# Fitting a minibinder to a helical arm from Ramlibacter

The surface we are looking at runs along two helical stretches of the target, with leucines, valines and alanines set among charged and polar side chains. It belongs to a Ramlibacter protein containing a valyl-tRNA synthetase tRNA-binding arm domain. A 92-residue minibinder covers it with its second and third helices and the loop between them.

The target sequence: MSQVPSHPAIEQARSKTDQVQRDLEVASAELGLTHGALERELPPDVKQGDVAWALHQNKVLERKVQQAAEELEEVTELLEQVKGDGA

The starting binder: SSKRRRRKLRRLIRKSKRLFRKAKRKARRKKSSSRTRRLLRIIANAISALEDVLEAAEDADGEISEEVLEAAEEAGEVLIEILISLIVILSA

Structure prediction before any mutation:
């Protein structure tokens, strides 16, 4: 029950980074599902030229969004360690 | 040093905001998909989250490690890459 409240700015940052990393994970998953559906539904001859470029760009975007989610998750975890130190 | 890292994070945030405004303008002109607009909203919130980390480092001086600031800088660099990628996609 007893708690040492973290500095309000630390808790604000922790809460915000936590929410955003979760939203980025959802966004990355949606990009992955879209890519997989198009890969499965489009014939091989259609997946050339401009369509291949677009599929590649979607995959690159998916990977970068996932990486941002992971970096913000690390920020969240580090801020939780400050909170949990019981200063 | 913590002061140097805070200064770098601030510069990354400002760059992210400039790129975000450019991406938003292009998304409006293209009448981009709801998924693109939602991703842009999440990126705006991510930039705001980095602002909150910077504010915490300034307000709670000594309680925020340089490791936190380094992770925030890495996140900011990736957000910039995302925004550049979105601008390229929205310009095609």

Every structure and every effect on binding here comes from computation, and none has been measured. Each design makes one mutation in the running best, which at first is the starting binder.

## From the target's I10 to the far side of the interface

We begin with I64V. The binder's I64 sits in the connecting loop and rests against the target's I10. Predicted affinity is about the same, and we keep the starting binder. Valine still reaches I10, so the extra carbon of isoleucine seems dispensable.

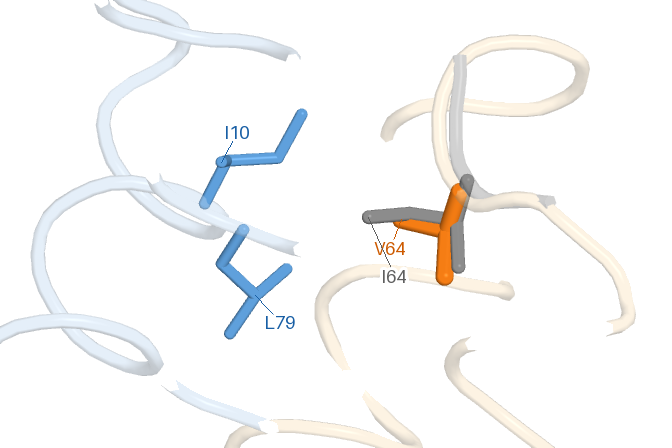
I64V beside the target's I10 and L79, with the old side chain in gray, the new one in orange and target residues in blue. Here and below, any dashes link polar atoms that lie close in one sampled model; the text follows the consensus of the predictions, so the two can differ.

Next is I89A, near the end of the binder's third helix, where isoleucine lies against the target's Q57. This design is predicted to bind more weakly, and we set it aside. Its placement on the target becomes uncertain, so we cannot read new contacts from it. Alanine is probably too short to cover the surface that isoleucine does.

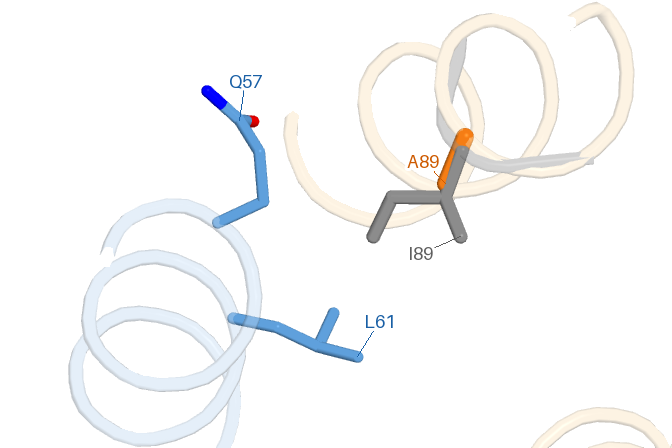
I89A overlaid on the earlier pose, with the target's Q57 and L61.

In the binder's second helix, D52 hydrogen-bonds to the target's Q12 and sits against Q12 and A13. We make D52Y. The result is a predicted loss, and aspartate stays. No dependable binding arrangement emerges for the variant. A plausible reading is that a large ring fits poorly where a short acid makes a polar contact, close to the target's positively charged K16.

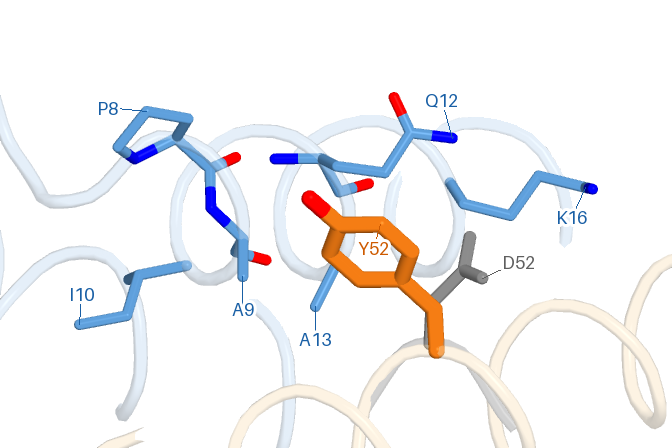
D52Y superimposed on the earlier pose, near the target's A9, Q12, A13 and K16.

One turn along, the binder's A56 nestles against the target's A9 and I10, and the mutation is A56T. It is expected to reduce affinity, so we leave it behind. The model cannot settle how this variant docks. Threonine branches right beside the backbone, and the helices may approach too closely here to admit it.

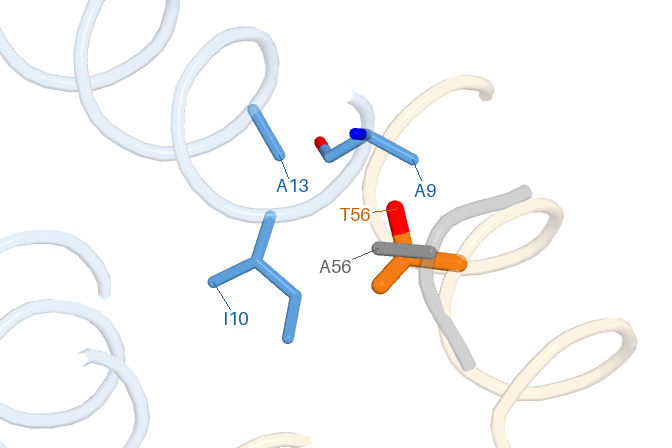
A56T with the target's A9, I10 and A13.

Now consider E67F, in the binder's third helix. The glutamate leans on the target's L78 and lies near a like charge, the target's E74. The swap is predicted to diminish binding and is dropped. Trading a repulsive charge for a hydrophobic ring beside a leucine sounds attractive, yet the variant has no reliable pose. The original contacts do not explain the loss.

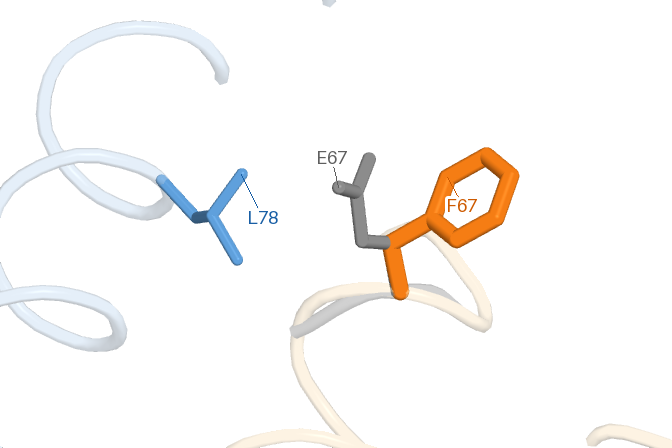
E67F next to the target's L78.

Back in the loop, E63Q replaces a binder glutamate that touches the target's I10. Predicted binding is essentially unchanged, and the running best stands. Glutamine touches I10 too. The two side chains have nearly the same shape, which suggests that this contact does not depend on the charge.

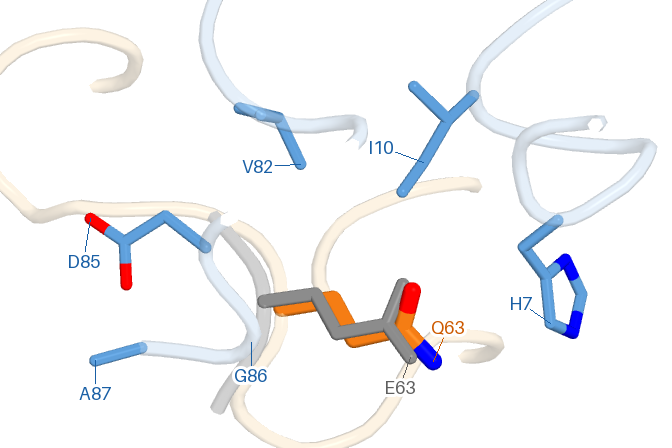
E63Q with target residues including H7, I10 and V82.

L50M changes a leucine in the binder's second helix that only grazes the target's L72. Predicted affinity holds level, so we keep leucine. Methionine makes the same glancing contact, and a position this lightly engaged probably gives the target little chance to distinguish two hydrophobic side chains.

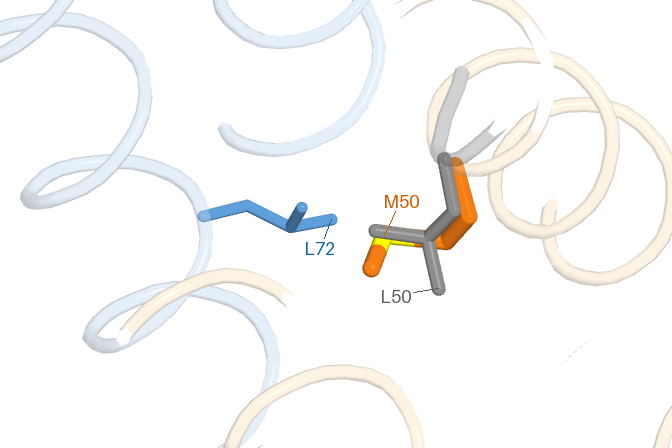
L50M near the target's L72.

## Beside the target's T34 and K64

Earlier in the second helix, the binder's R35 just brushes the target's T34. We try R35Q. This design is predicted to bind more tightly, and it becomes the running best. Glutamine hydrogen-bonds to T34 and to the backbone of the target's E30. An amide can both donate and accept hydrogen bonds, and this shorter side chain seems to end at the right distance to use them.

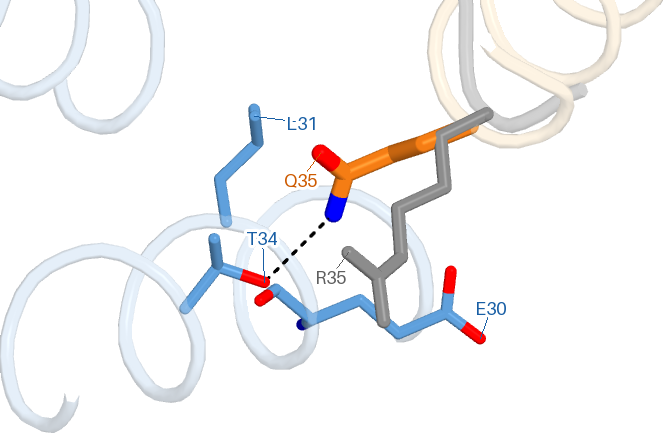
R35Q with the target's E30, L31 and T34.

On the binder's third helix, E81 lies along the target's K64 and forms a salt bridge with it. E81D shortens that acid by one carbon. There is no clear predicted change, and glutamate remains. Aspartate still touches K64 but loses the salt bridge, so that ion pair may contribute little, as is common when water can reach both charges.

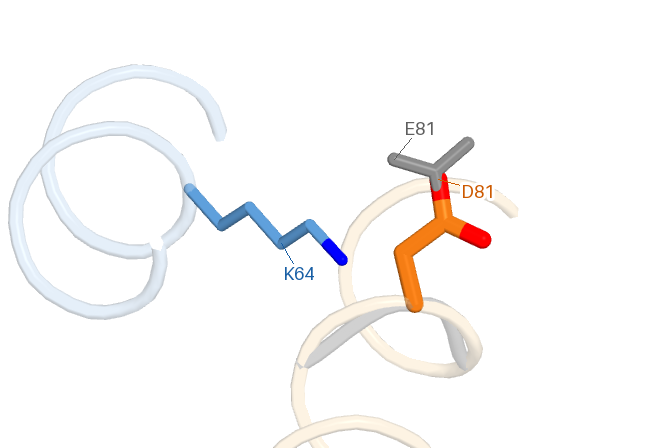
E81D beside the target's K64.

## Along the binder's third helix

The binder's V68 fits against two target leucines, L78 and L79. Here the mutation is V68Y. We get a large predicted loss and discard the design. The variant cannot be placed on the target with any assurance. Most likely, a space that suits valine has no room for a long, rigid aromatic side chain.

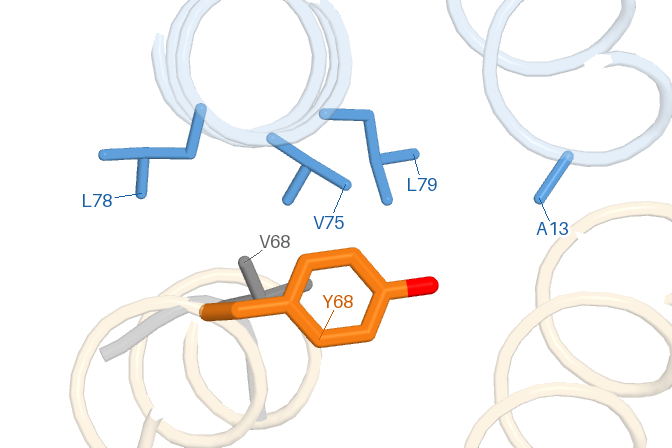
V68Y laid over the earlier pose, among the target's A13, V75, L78 and L79.

I82D changes a binder isoleucine that presses against the target's K64 and V65. Predicted affinity is far lower, so isoleucine stays. Again, the bound arrangement is uncertain. A nearby lysine might seem to invite an acid, but aspartate probably gives up hydrophobic contact while forcing a charge against V65, where it would be poorly solvated.

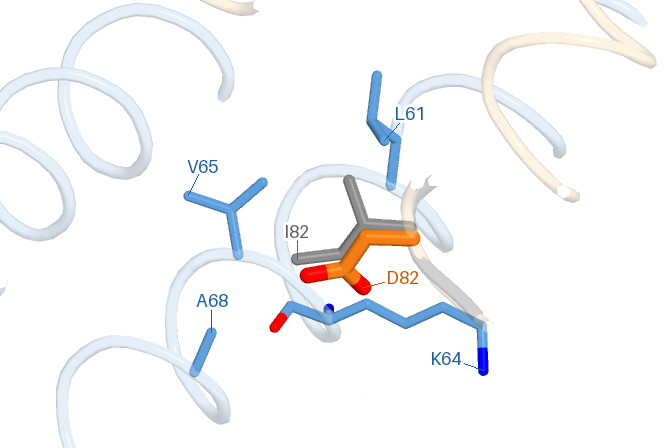
I82D overlaid on the earlier pose, with the target's L61, K64, V65 and A68.

We return to the binder's E67, which in the current model makes only faint contact with the target's L78, and try E67H. This is predicted to diminish binding sharply, and we do not carry it forward. No trustworthy pose is available. Like phenylalanine, histidine removes the charge and adds a ring, but so light a contact cannot account for a loss of this size.

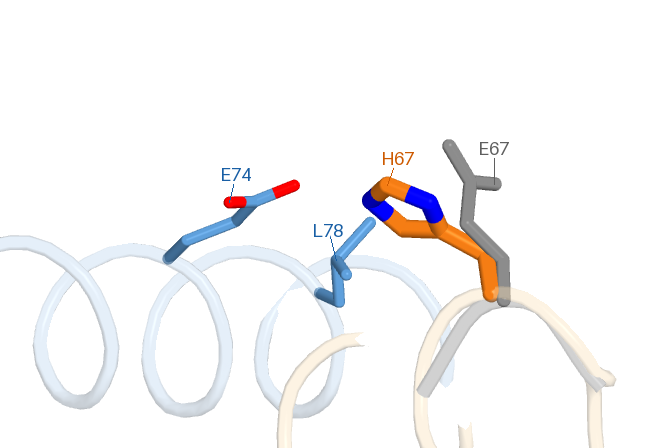
E67H superimposed on the earlier pose, by the target's E74 and L78.

The binder's V78 rests on the target's Q67 and A68, and V78T replaces one of its methyl groups with a hydroxyl. That brings a predicted gain, and the running best now carries R35Q and V78T. Threonine keeps both contacts and adds hydrogen bonds to the target's Q67 and E71. Nearby, the binder's E74 also comes to rest against target E71. The likely lesson is that threonine preserves valine's shape while giving polar neighbours a partner.

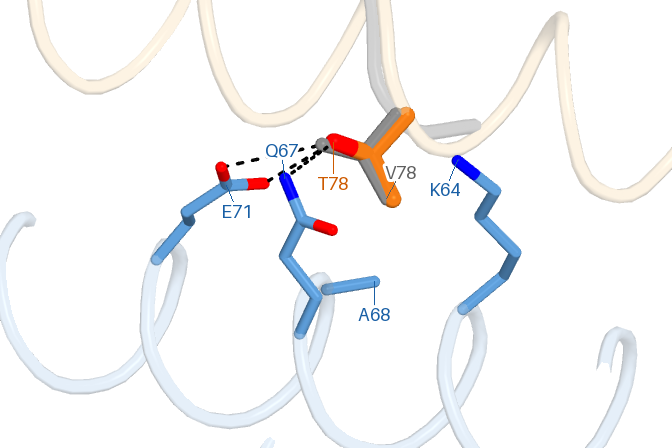
V78T with the target's K64, Q67, A68 and E71.

With V68I, we revisit the binder valine lying against the target's L78 and L79. Predicted affinity is much as before, so valine is retained. Isoleucine contacts the same leucines. Elsewhere, the binder's E67 moves near the like charge of target E74, and the binder's E74 loses its contact with target E71. Taken with tyrosine, this suggests that position 68 has room for an extra carbon but not for a bulky ring.

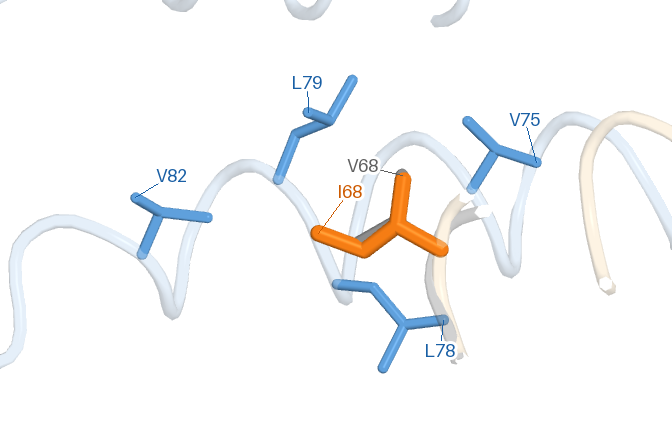
V68I among the target's V75, L78, L79 and V82.

Both chains have a glutamate numbered 74. The binder's E74 touches the target's E71 and sits close to the negative charges of both target E71 and target E74. We make E74T in the binder. The predicted effect is neutral, and the running best is unchanged. Threonine keeps the contact with E71 and removes the charge, while the binder's D52 stops packing against target Q12. The repulsion may simply be mild, perhaps because water screens it.

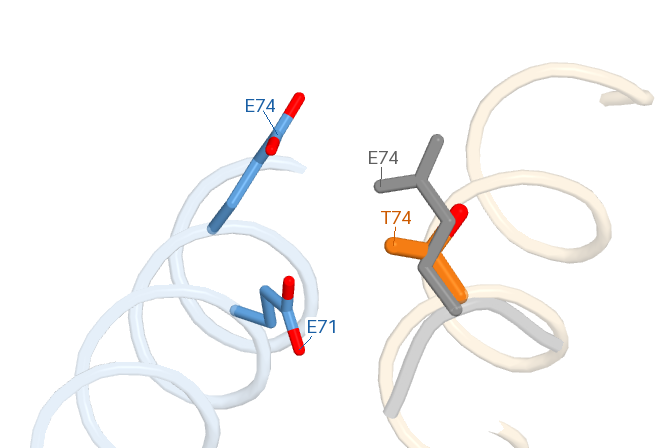
The binder's E74T facing the target's E71 and E74.

Farther along the helix, the binder's S85 hardly reaches the target's V60 and L61. The mutation is S85Q. It is expected to enhance affinity, and it joins R35Q and V78T in the running best. Glutamine lies across V60 and L61 and hydrogen-bonds to both the side chain and the backbone of the target's Q57. It appears to span a gap that serine leaves open, with its carbons covering hydrophobic surface and its amide reaching polar partners.

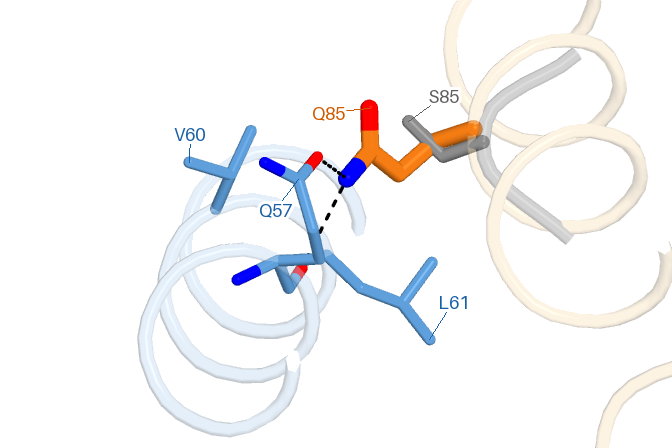
S85Q with the target's Q57, V60 and L61.

With Q85 in place, we try E74T again, the binder's glutamate still lying near the target's acidic E71 and E74. Once more, predicted binding scarcely moves, and glutamate stays. Threonine touches target E71, while the binder's A71 loses contact with target E74. Seeing this outcome in both backgrounds strengthens the inference that these like charges cost little.

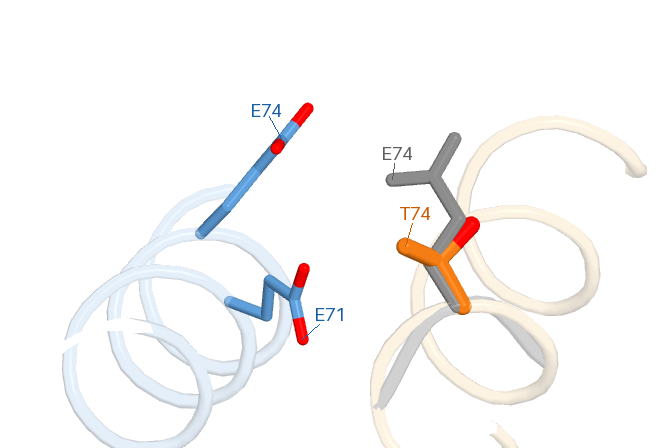
The binder's E74T in the design carrying Q85, with the target's E71 and E74.

E67L puts leucine in place of the binder glutamate that now rests against the target's L78. Predicted affinity is lower, and we keep E67. Leucine only skims L78, so it gains no useful hydrophobic contact. Phenylalanine, histidine and leucine all remove the negative charge, and all are predicted losses. Glutamate may help through solvation or by supporting the binder's own helix, but the interface contacts leave the cause open.

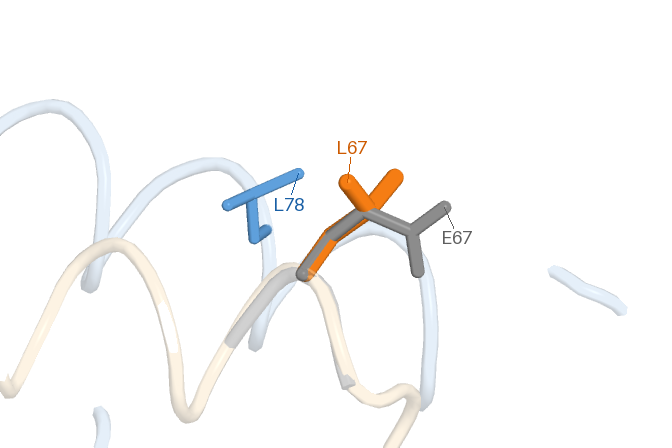
E67L beside the target's L78.

## At the target's E30

In the binder's second helix, R38 forms a salt bridge with the target's E30, and we make R38K. The two designs are predicted to bind about equally, so arginine remains. Lysine forms the same salt bridge, which suggests that either long, positively charged side chain can serve here.

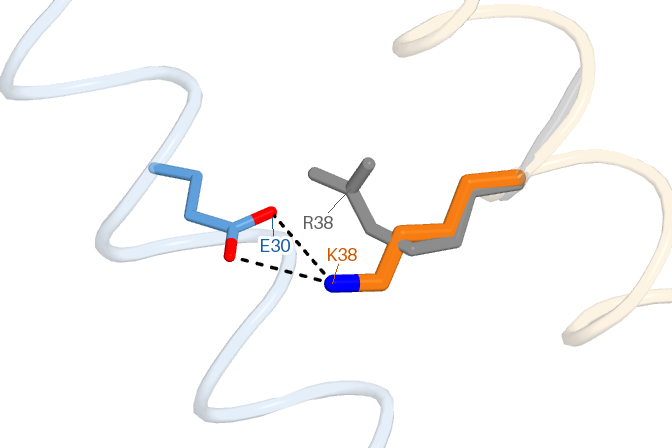
R38K with the target's E30.

## What this target wants

The best design overall carries R35Q, V78T and S85Q. It is predicted to bind far more tightly than the starting binder, and its interface is modelled with confidence. In this model, the binder's Q35 hydrogen-bonds to target T34 and rests on L31, and the binder's D52 forms a salt bridge with target K16.

Its sequence: SSKRRRRKLRRLIRKSKRLFRKAKRKARRKKSSSQTRRLLRIIANAISALEDVLEAAEDADGEISEEVLEAAEEAGETLIEILIQLIVILSA

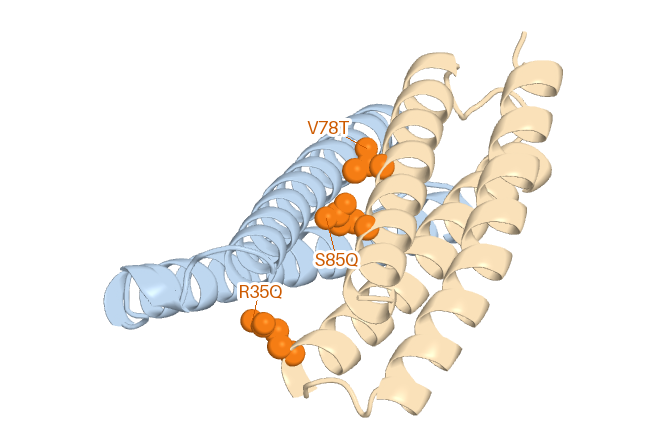
The whole final complex, with the target in pale blue, the binder in pale orange and the side chains that differ from the start as orange spheres.

The predictions favor a closely fitted hydrophobic contact surface. On the binder, that means a small alanine at 56 against target A9 and I10, valine or isoleucine at 68 against L78 and L79, isoleucine at 82 against K64 and V65, and isoleucine at 89 against Q57 and L61. The binder's L39, I42 and L86 also lie on hydrophobic target residues, though their contributions are untested.

Around that surface, the predicted gains come from neutral side chains that can hydrogen-bond: glutamine at binder position 35 for target T34, threonine at 78 for Q67 and E71, and glutamine at 85 for Q57. The predictions also favor keeping the binder's D52 and E67, while either arginine or lysine at 38 pairs with target E30. Binder positions 50, 63, 64, 74 and 81 tolerate the substitutions tried, with no predicted benefit.

What the predictions disfavor in the binder is a bulky ring at 52 or 68, a branched side chain such as threonine at 56, an acid at 82, shrinking 89 to alanine, and replacing E67 with a ring or a leucine. They give little reason to remove a charge merely because a like charge is nearby. They favor preserving the fit and adding hydrogen bonds where the target has partners within reach.